# Designing a nanobody against a Cerasicoccus CRM domain protein

The target is a CRM domain-containing protein from Cerasicoccus, possibly just one domain of it. Its site spans helices, strands and loops, mixing hydrophobic patches with many lysines and arginines.

Target: MLTSAEKKKLRGMAQRLPNHAHVGKLGLTDSLVAELELMLKRQQLVKVKFIVDRDAMKAVISDIEQRTTCECVGHVGKTAAFYRAKPKTEAEAK

Starting nanobody: QVQLVESGGGLVQVGGSLRLSCVVSGSIFGYAIVGWYRQAPGKRREMVADIDILDKTNYAGSVKGRFTISRDNAKKTSYLQMNNVKPEDTGVYYCRLQGAIDYWGQGTQVTVSS

This is the structural model for those sequences.
Amino acid sequence: MLTSAEKKKLRGMAQRLPNHAHVGKLGLTDSLVAELELMLKRQQLVKVKFIVDRDAMKAVISDIEQRTTCECVGHVGKTAAFYRAKPKTEAEAK
Amino acid sequence: QVQLVESGGGLVQVGGSLRLSCVVSGSIFGYAIVGWYRQAPGKRREMVADIDILDKTNYAGSVKGRFTISRDNAKKTSYLQMNNVKPEDTGVYYCRLQGAIDYWGQGTQVTVSS
Repeated sequence: MLTSAEKKKLRGMAQRLPNHAHVGKLGLTDSLVAELELMLKRQQLVKVKFIVDRDAMKAVISDIEQRTTCECVGHVGKTAAFYRAKPKTEAEAK
Repeated sequence: QVQLVESGGGLVQVGGSLRLSCVVSGSIFGYAIVGWYRQAPGKRREMVADIDILDKTNYAGSVKGRFTISRDNAKKTSYLQMNNVKPEDTGVYYCRLQGAIDYWGQGTQVTVSS
């Protein structure tokens, strides 16, 4: 679980990121989840733009967190950033 | 394209110090996990240290307290400070960007002499 100081740092880092994915009227599709999984496997912080109202946005943020095992670190307008912690494994070495 | 280039290897005396550098081409550097690995002749490549986006670190037990991993996002560079080196630290040191697609450097040789 991220501390408040860690979230603040990550929000600052997210400002420089492009929008990695967009959530529209179809919501969080299986195809979009797969796309987010690939991005989170490459980098620990990704940014998503929402083309829905704020109530729908909050619901999709929670859905993203559960389906991709990540944590929203904050949002500005209709853009939110998501963090995934590094896996605890030295076995990833060949 | 992402390229990693290690440098700073060479000959170092037992008990001495050496600093390795890994320069990374690409904006992903500041957002990916950086790792250092080493391989001695006839042995498997083993993890030495890694550092994440929040600067949280892990170290192999054999180097804990002697080696320090760090990074400088402005220079897209990771450093491995090697202090109090031992003969068993001899090997080729590689940097890695961990992920679904692993990116590795070409390696830099470190040789510890008495």

Every structure and binding effect here is computed, not measured. Numbering is sequential along each chain, not by an antibody scheme. Mutations are always in the nanobody, and each design is built on and compared with the current lead, initially the starting sequence.

## Design 1: L54Y

Problem: What does tyrosine do at CDR2 position 54?

Solution: Computed binding goes down sharply. Leu54 lies against target Glu6, Leu10 and Tyr83, whereas the variant has no reliable pose. The ring may be too bulky.

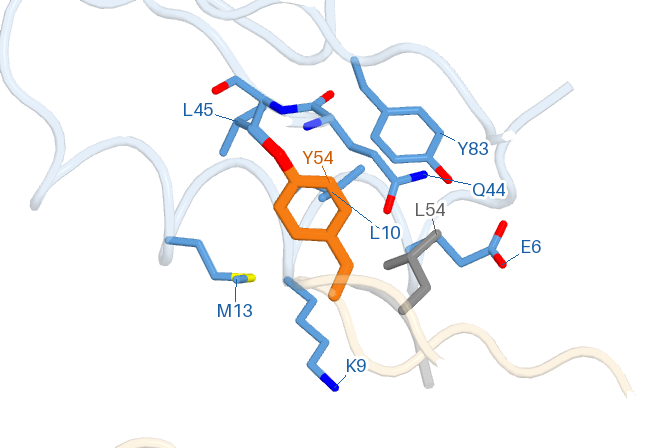
L54Y near target Glu6, Leu10 and Tyr83, with the old side chain gray, the new orange and target residues blue. Dashes in these pictures mark polar contacts in a single prediction; the text follows the consensus of the predictions, so the two can differ.

## Design 2: L54F

Problem: How does phenylalanine fare there?

Solution: It underperforms badly in silico, again without a dependable pose. Phenylalanine lacks tyrosine's hydroxyl, so ring shape is the likelier obstacle.

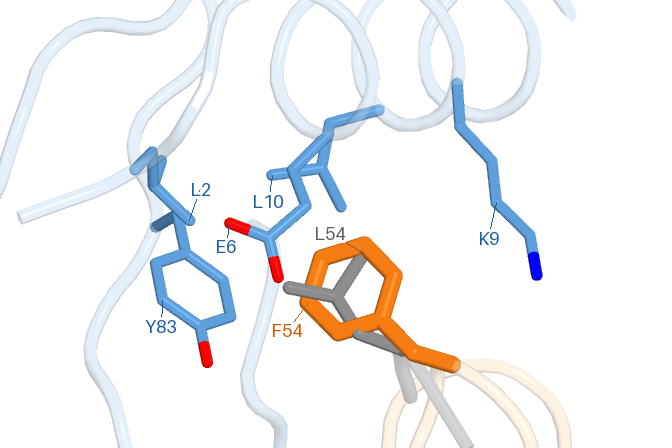
L54F near target Glu6, Leu10 and Tyr83.

## Design 3: D52Y/T57W

Problem: What do two aromatics in CDR2 do?

Solution: The design comes out behind in the prediction. Asp52 grazes target Gln44 and Tyr83, while Tyr52 rests on target Lys86. Position 57 makes no lasting contact either way. The nanobody shifts, gaining CDR3 bonds but losing CDR1 contacts.

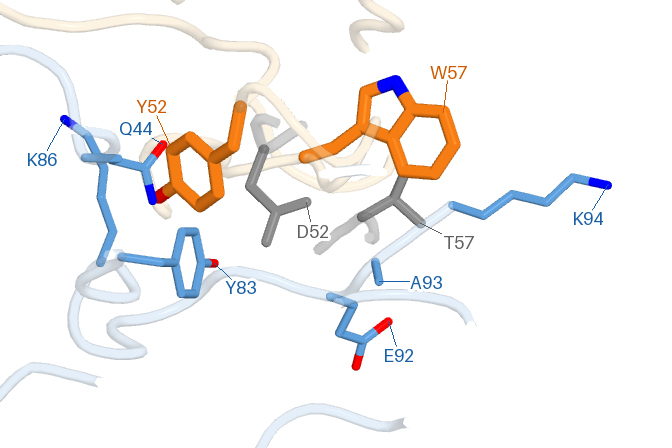
D52Y/T57W with target Gln44, Tyr83 and Lys86.

## Design 4: G30D/L54N

Problem: What about polar residues in CDR1 and CDR2?

Solution: A much weaker binder is expected, and no pose is trustworthy. Gly30 only brushes target Met13. Asn54 probably cannot replace leucine's hydrophobic packing, though Asp30 may contribute.

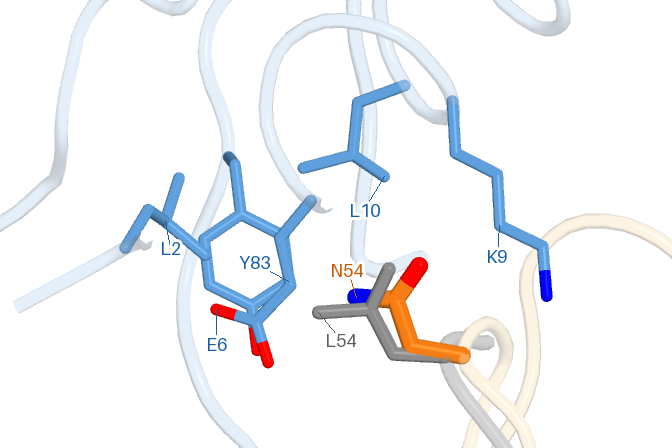
L54N, laid onto the earlier pose, near target Glu6, Leu10 and Tyr83.

## Design 5: I33R/I53L

Problem: What happens when isoleucines in CDR1 and CDR2 are replaced?

Solution: Computed binding goes down steeply, leaving no reliable pose. In the current lead, Ile33 touches target Gln44 and Lys86, and Ile53 nestles among target Leu10, Met13, Gln44, Leu45 and Tyr83. Arg33 might repel that lysine, or Leu53 might fit poorly.

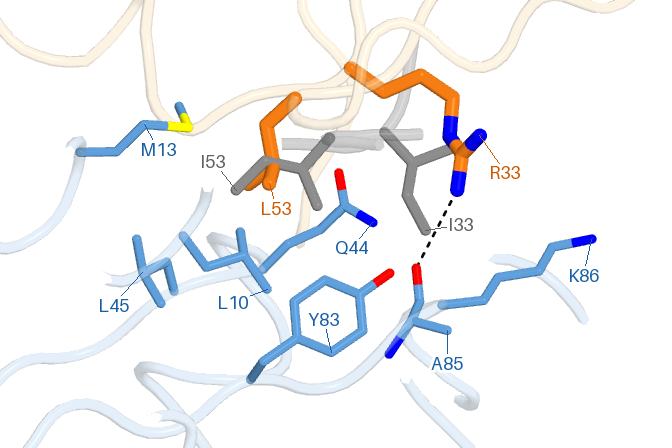
I33R/I53L with target Leu10, Gln44, Tyr83 and Lys86.

## Design 6: I53K/G99D

Problem: How do new charges in CDR2 and CDR3 fare?

Solution: They come out far behind in the prediction, with the pose uncertain. Gly99 hardly reaches target Lys41. Lys53 would put charge into a largely hydrophobic patch, a plausible but unisolated cause.

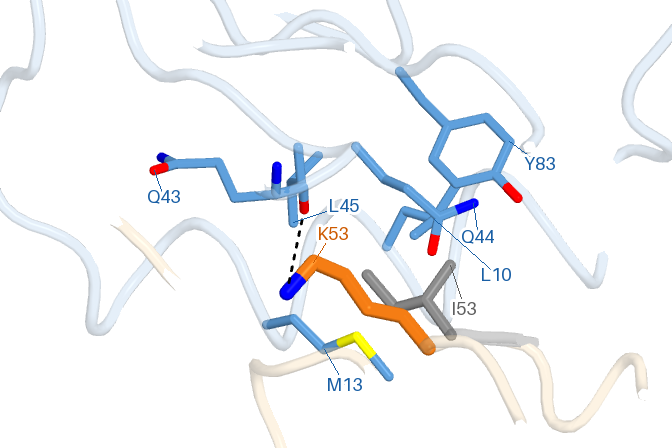
I53K near target Leu10, Met13, Leu45 and Tyr83.

## Design 7: Y31P

Problem: What does proline do in CDR1?

Solution: Computed binding goes up, and this becomes the current lead. Tyr31 hydrogen-bonds to the backbones of target Met13 and Gln44. Pro31 loses both bonds but still touches target Met13 and Leu17. The pose shifts, letting Asp52 bond to target Gln44 and Gln98 to the target Arg42 backbone, which may explain the gain.

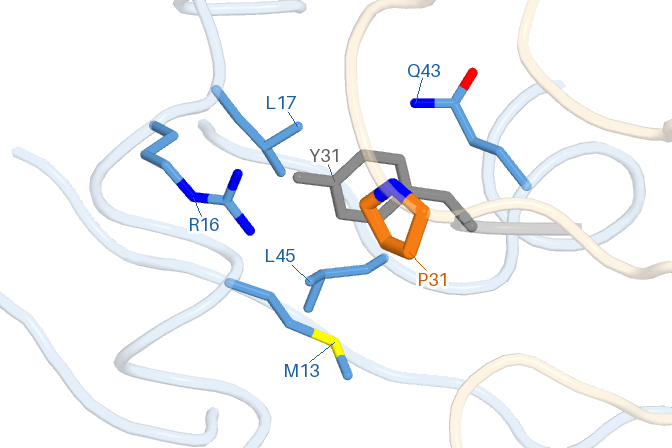
Y31P near target Met13 and Leu17.

## Design 8: N58D/G99H

Problem: What follows from aspartate in CDR2 and histidine in CDR3?

Solution: The pair outperforms in silico and is carried forward. Asn58 hydrogen-bonds to target Thr89. Asp58 bonds to that residue's backbone, lies against target Lys88 and forms a salt bridge with target Lys86, so complementary charge probably helps. His99 keeps glycine's backbone bond to target Arg42, which Asp102 now also bridges.

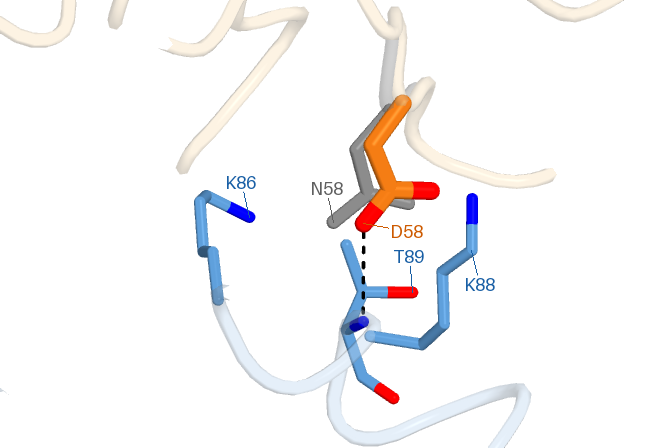
N58D with target Lys86, Lys88 and Thr89.

## Design 9: Y59R/A100Y

Problem: What about arginine in CDR2 with tyrosine in CDR3?

Solution: A weaker binder is expected. Position 59 still skims target Thr89, and position 100 retains its backbone bond to target Arg42. The contacts leave the decline unexplained.

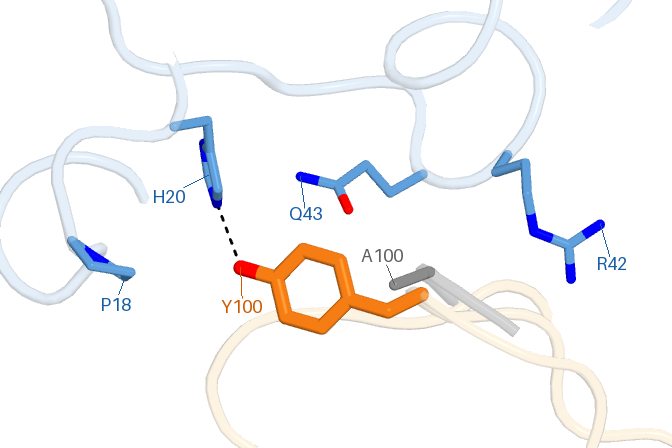
A100Y near target Arg42 and Gln43.

## Design 10: D50Q/H99E

Problem: What if CDR2 loses an acid and CDR3 gains one?

Solution: The design underperforms heavily in silico. Gln50 lacks the charge for Asp50's salt bridge with target Lys86, and Glu99 loses the backbone bond to target Arg42. Either loss could matter.

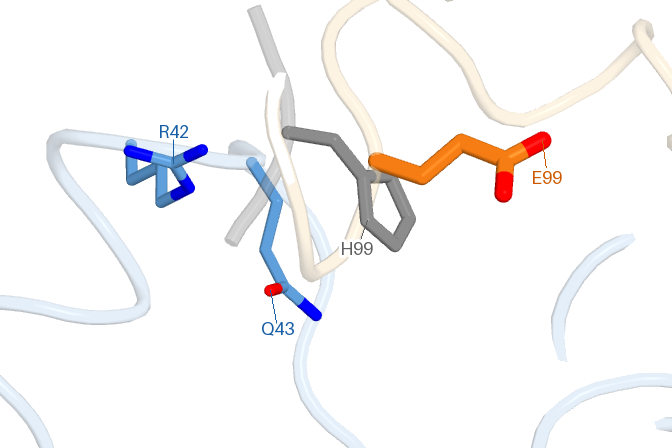
H99E near target Arg42 and Gln43.

## Design 11: G30M/R96W

Problem: How do methionine in CDR1 and tryptophan in CDR3 fare?

Solution: They come out ahead in the prediction, giving a new current lead. Gly30 grazes target Leu17, whereas Met30's backbone bonds to target Arg16, and Phe29 settles against both. Trp96 makes no stable contact but removes a positive charge near target Arg42, possibly easing repulsion. Neither mutation is tested alone.

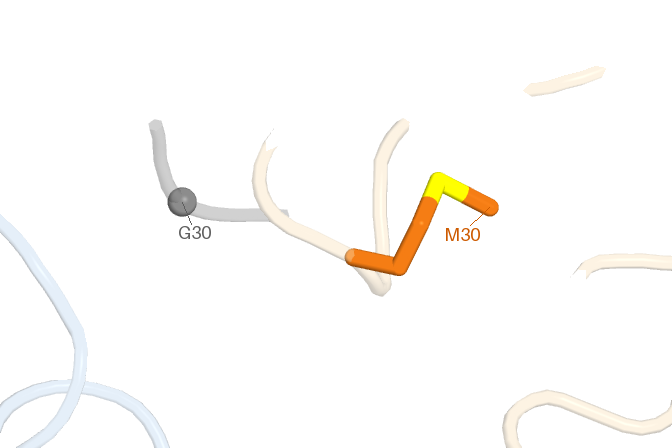
G30M, with the old binder laid onto the new pose and no target residue close enough to draw.

## Design 12: D58N/I101P

Problem: What does restoring Asn58 do alongside a CDR3 proline?

Solution: Computed binding goes down. The pose shifts, and Asn58 keeps none of Asp58's bonds to target Lys86, Lys88 and Thr89, again suggesting that charge matters here. Pro101 also loses isoleucine's faint contact with target Arg42.

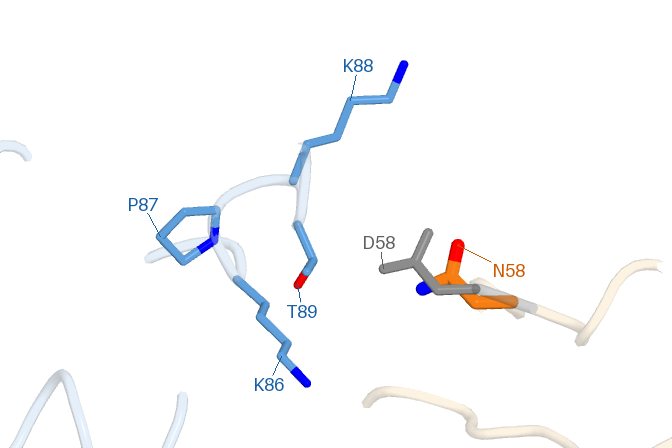
D58N with target Lys86, Lys88 and Thr89.

## Design 13: P31Y

Problem: What happens when tyrosine returns to CDR1?

Solution: Computed binding stays about level, and the current lead keeps Pro31. Tyr31 regains its bond to the target Met13 backbone, while Phe29 leaves target Arg16, Leu17 and Pro18. These changes may cancel, so proline's advantage seems to depend on its surroundings.

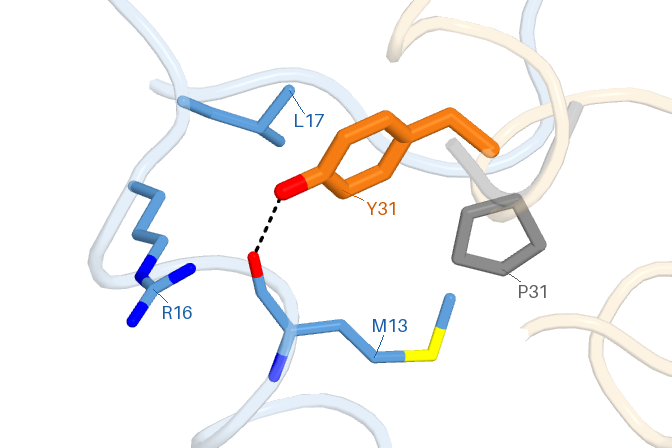
P31Y near target Met13, Arg16 and Leu17.

## Design 14: D52W/A100P

Problem: What about tryptophan in CDR2 with proline in CDR3?

Solution: A far weaker binder is expected. Trp52 reaches target Pro87 but loses Asp52's hydrogen bond to target Gln44, and Asp50's bridge to target Lys86 disappears. Pro100 keeps the backbone bond to target Arg42. As with Tyr52, a ring may crowd this polar region.

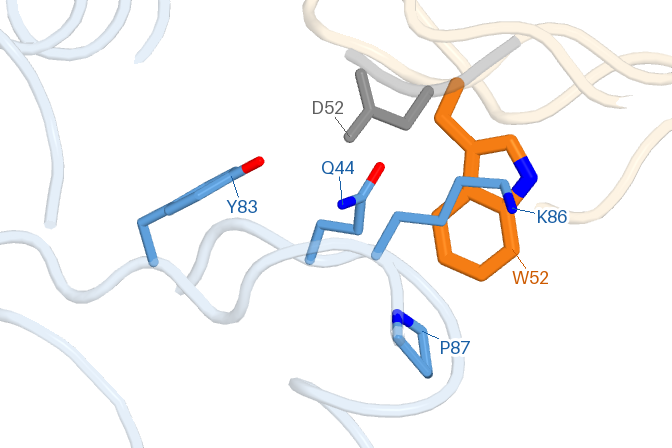
D52W with target Gln44, Lys86 and Pro87.

## Design 15: Q98F

Problem: What does phenylalanine do in CDR3?

Solution: It comes out far behind in the prediction. Phe98 still touches target Arg42 but cannot make glutamine's hydrogen bond to its backbone, and the pose shifts. That bond probably helps position the loop.

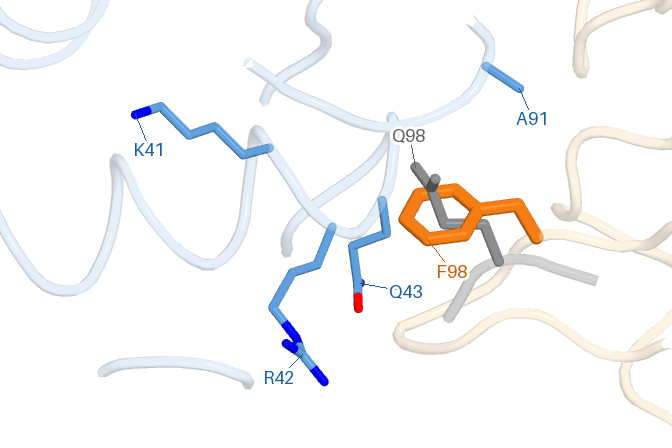
Q98F near target Lys41, Arg42 and Gln43.

## Design 16: I33G/D102S

Problem: How do smaller residues in CDR1 and CDR3 fare?

Solution: Computed binding goes down drastically, with no credible pose. Gly33 lacks the side chain that meets target Gln44 and Lys86, and Ser102 lacks the charge that pairs with target Arg42. Their effects cannot be separated.

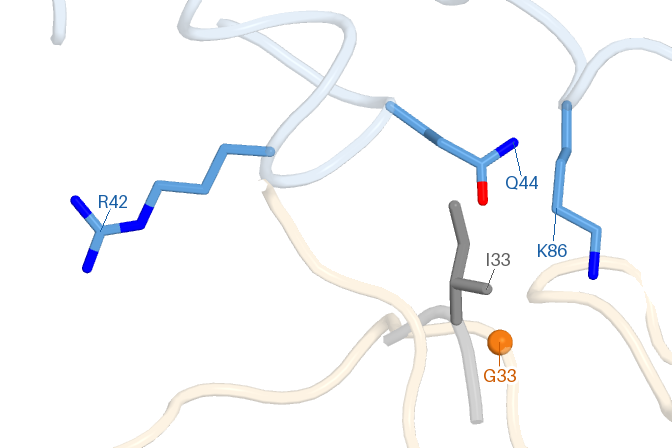
I33G with target Gln44 and Lys86.

## Design 17: D55I

Problem: What does isoleucine do at CDR2 position 55?

Solution: It underperforms severely in silico. Asp55 only grazes target Lys9 by now, and Ile55 makes no lasting contact. The pose shifts and Phe29 loses its contacts, but it also loses them in Design 13 without penalty. Aspartate may support the loop's shape, though the contacts cannot establish this.

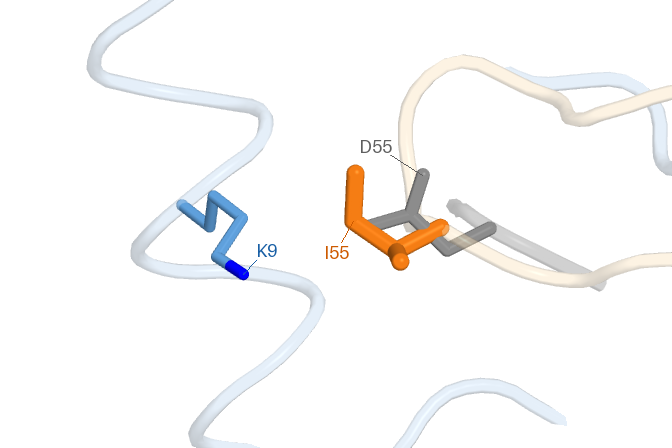
D55I near target Lys9.

## Design 18: D50Q/D55E

Problem: What if two CDR2 aspartates become longer residues?

Solution: A much weaker binder is expected. Gln50 loses the salt bridge to target Lys86 and the hydrogen bond to target Thr89, while Glu55, like aspartate, skims target Lys9. Both Gln50 designs fall far behind, pointing to the lost bridge, though each carries another mutation.

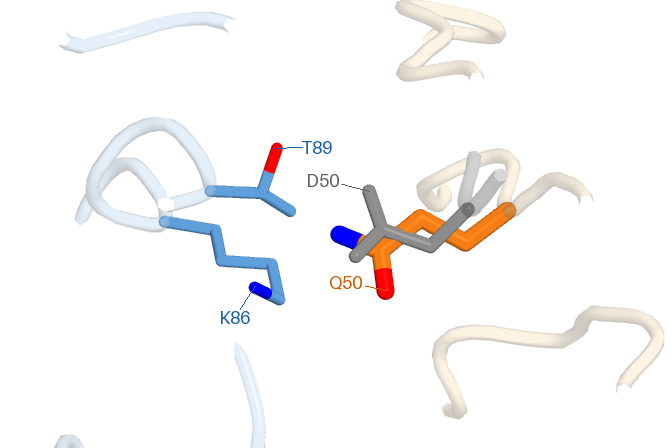
D50Q with target Lys86 and Thr89.

## The overall best design

Design 11, carrying G30M/Y31P/N58D/R96W/G99H, comes out far ahead of the start in the prediction and has a confidently modelled interface.

Final nanobody: QVQLVESGGGLVQVGGSLRLSCVVSGSIFMPAIVGWYRQAPGKRREMVADIDILDKTDYAGSVKGRFTISRDNAKKTSYLQMNNVKPEDTGVYYCWLQHAIDYWGQGTQVTVSS

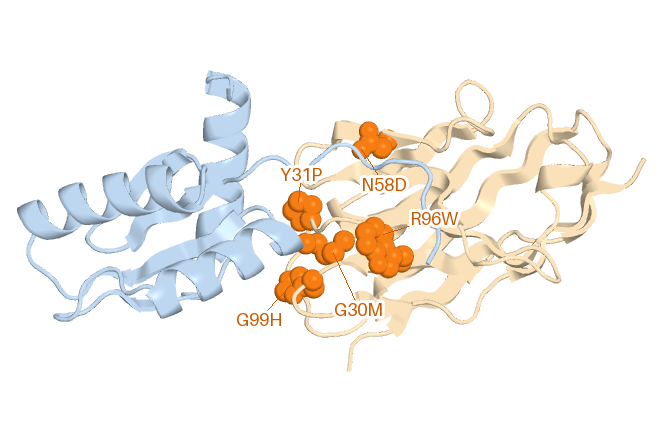
The final complex, with the target pale blue, the binder pale orange and side chains that differ from the start as orange spheres.

## What this target wants from a binder

The predictions favor branched aliphatic side chains, Ile53 and Leu54, against target Leu10 and Tyr83, and Ile33 against target Gln44 and Lys86. They favor acids facing the target's positive charges: Asp50 and Asp58 at Lys86, Asp58 also at Lys88, and Asp102 at Arg42. Hydrogen bonds from Asp52 to target Gln44 and from Gln98 to the target Arg42 backbone complete the core. CDR1 appears more flexible, accepting proline or tyrosine at position 31 in the final background.

The predictions argue against aromatics at nanobody positions 54 and 98, and isoleucine in place of Asp55. Less certainly, because these mutations come in pairs, they discourage rings at 52, charge at 53, neutral residues at 50 and 58, and positive charge at 96 near target Arg42.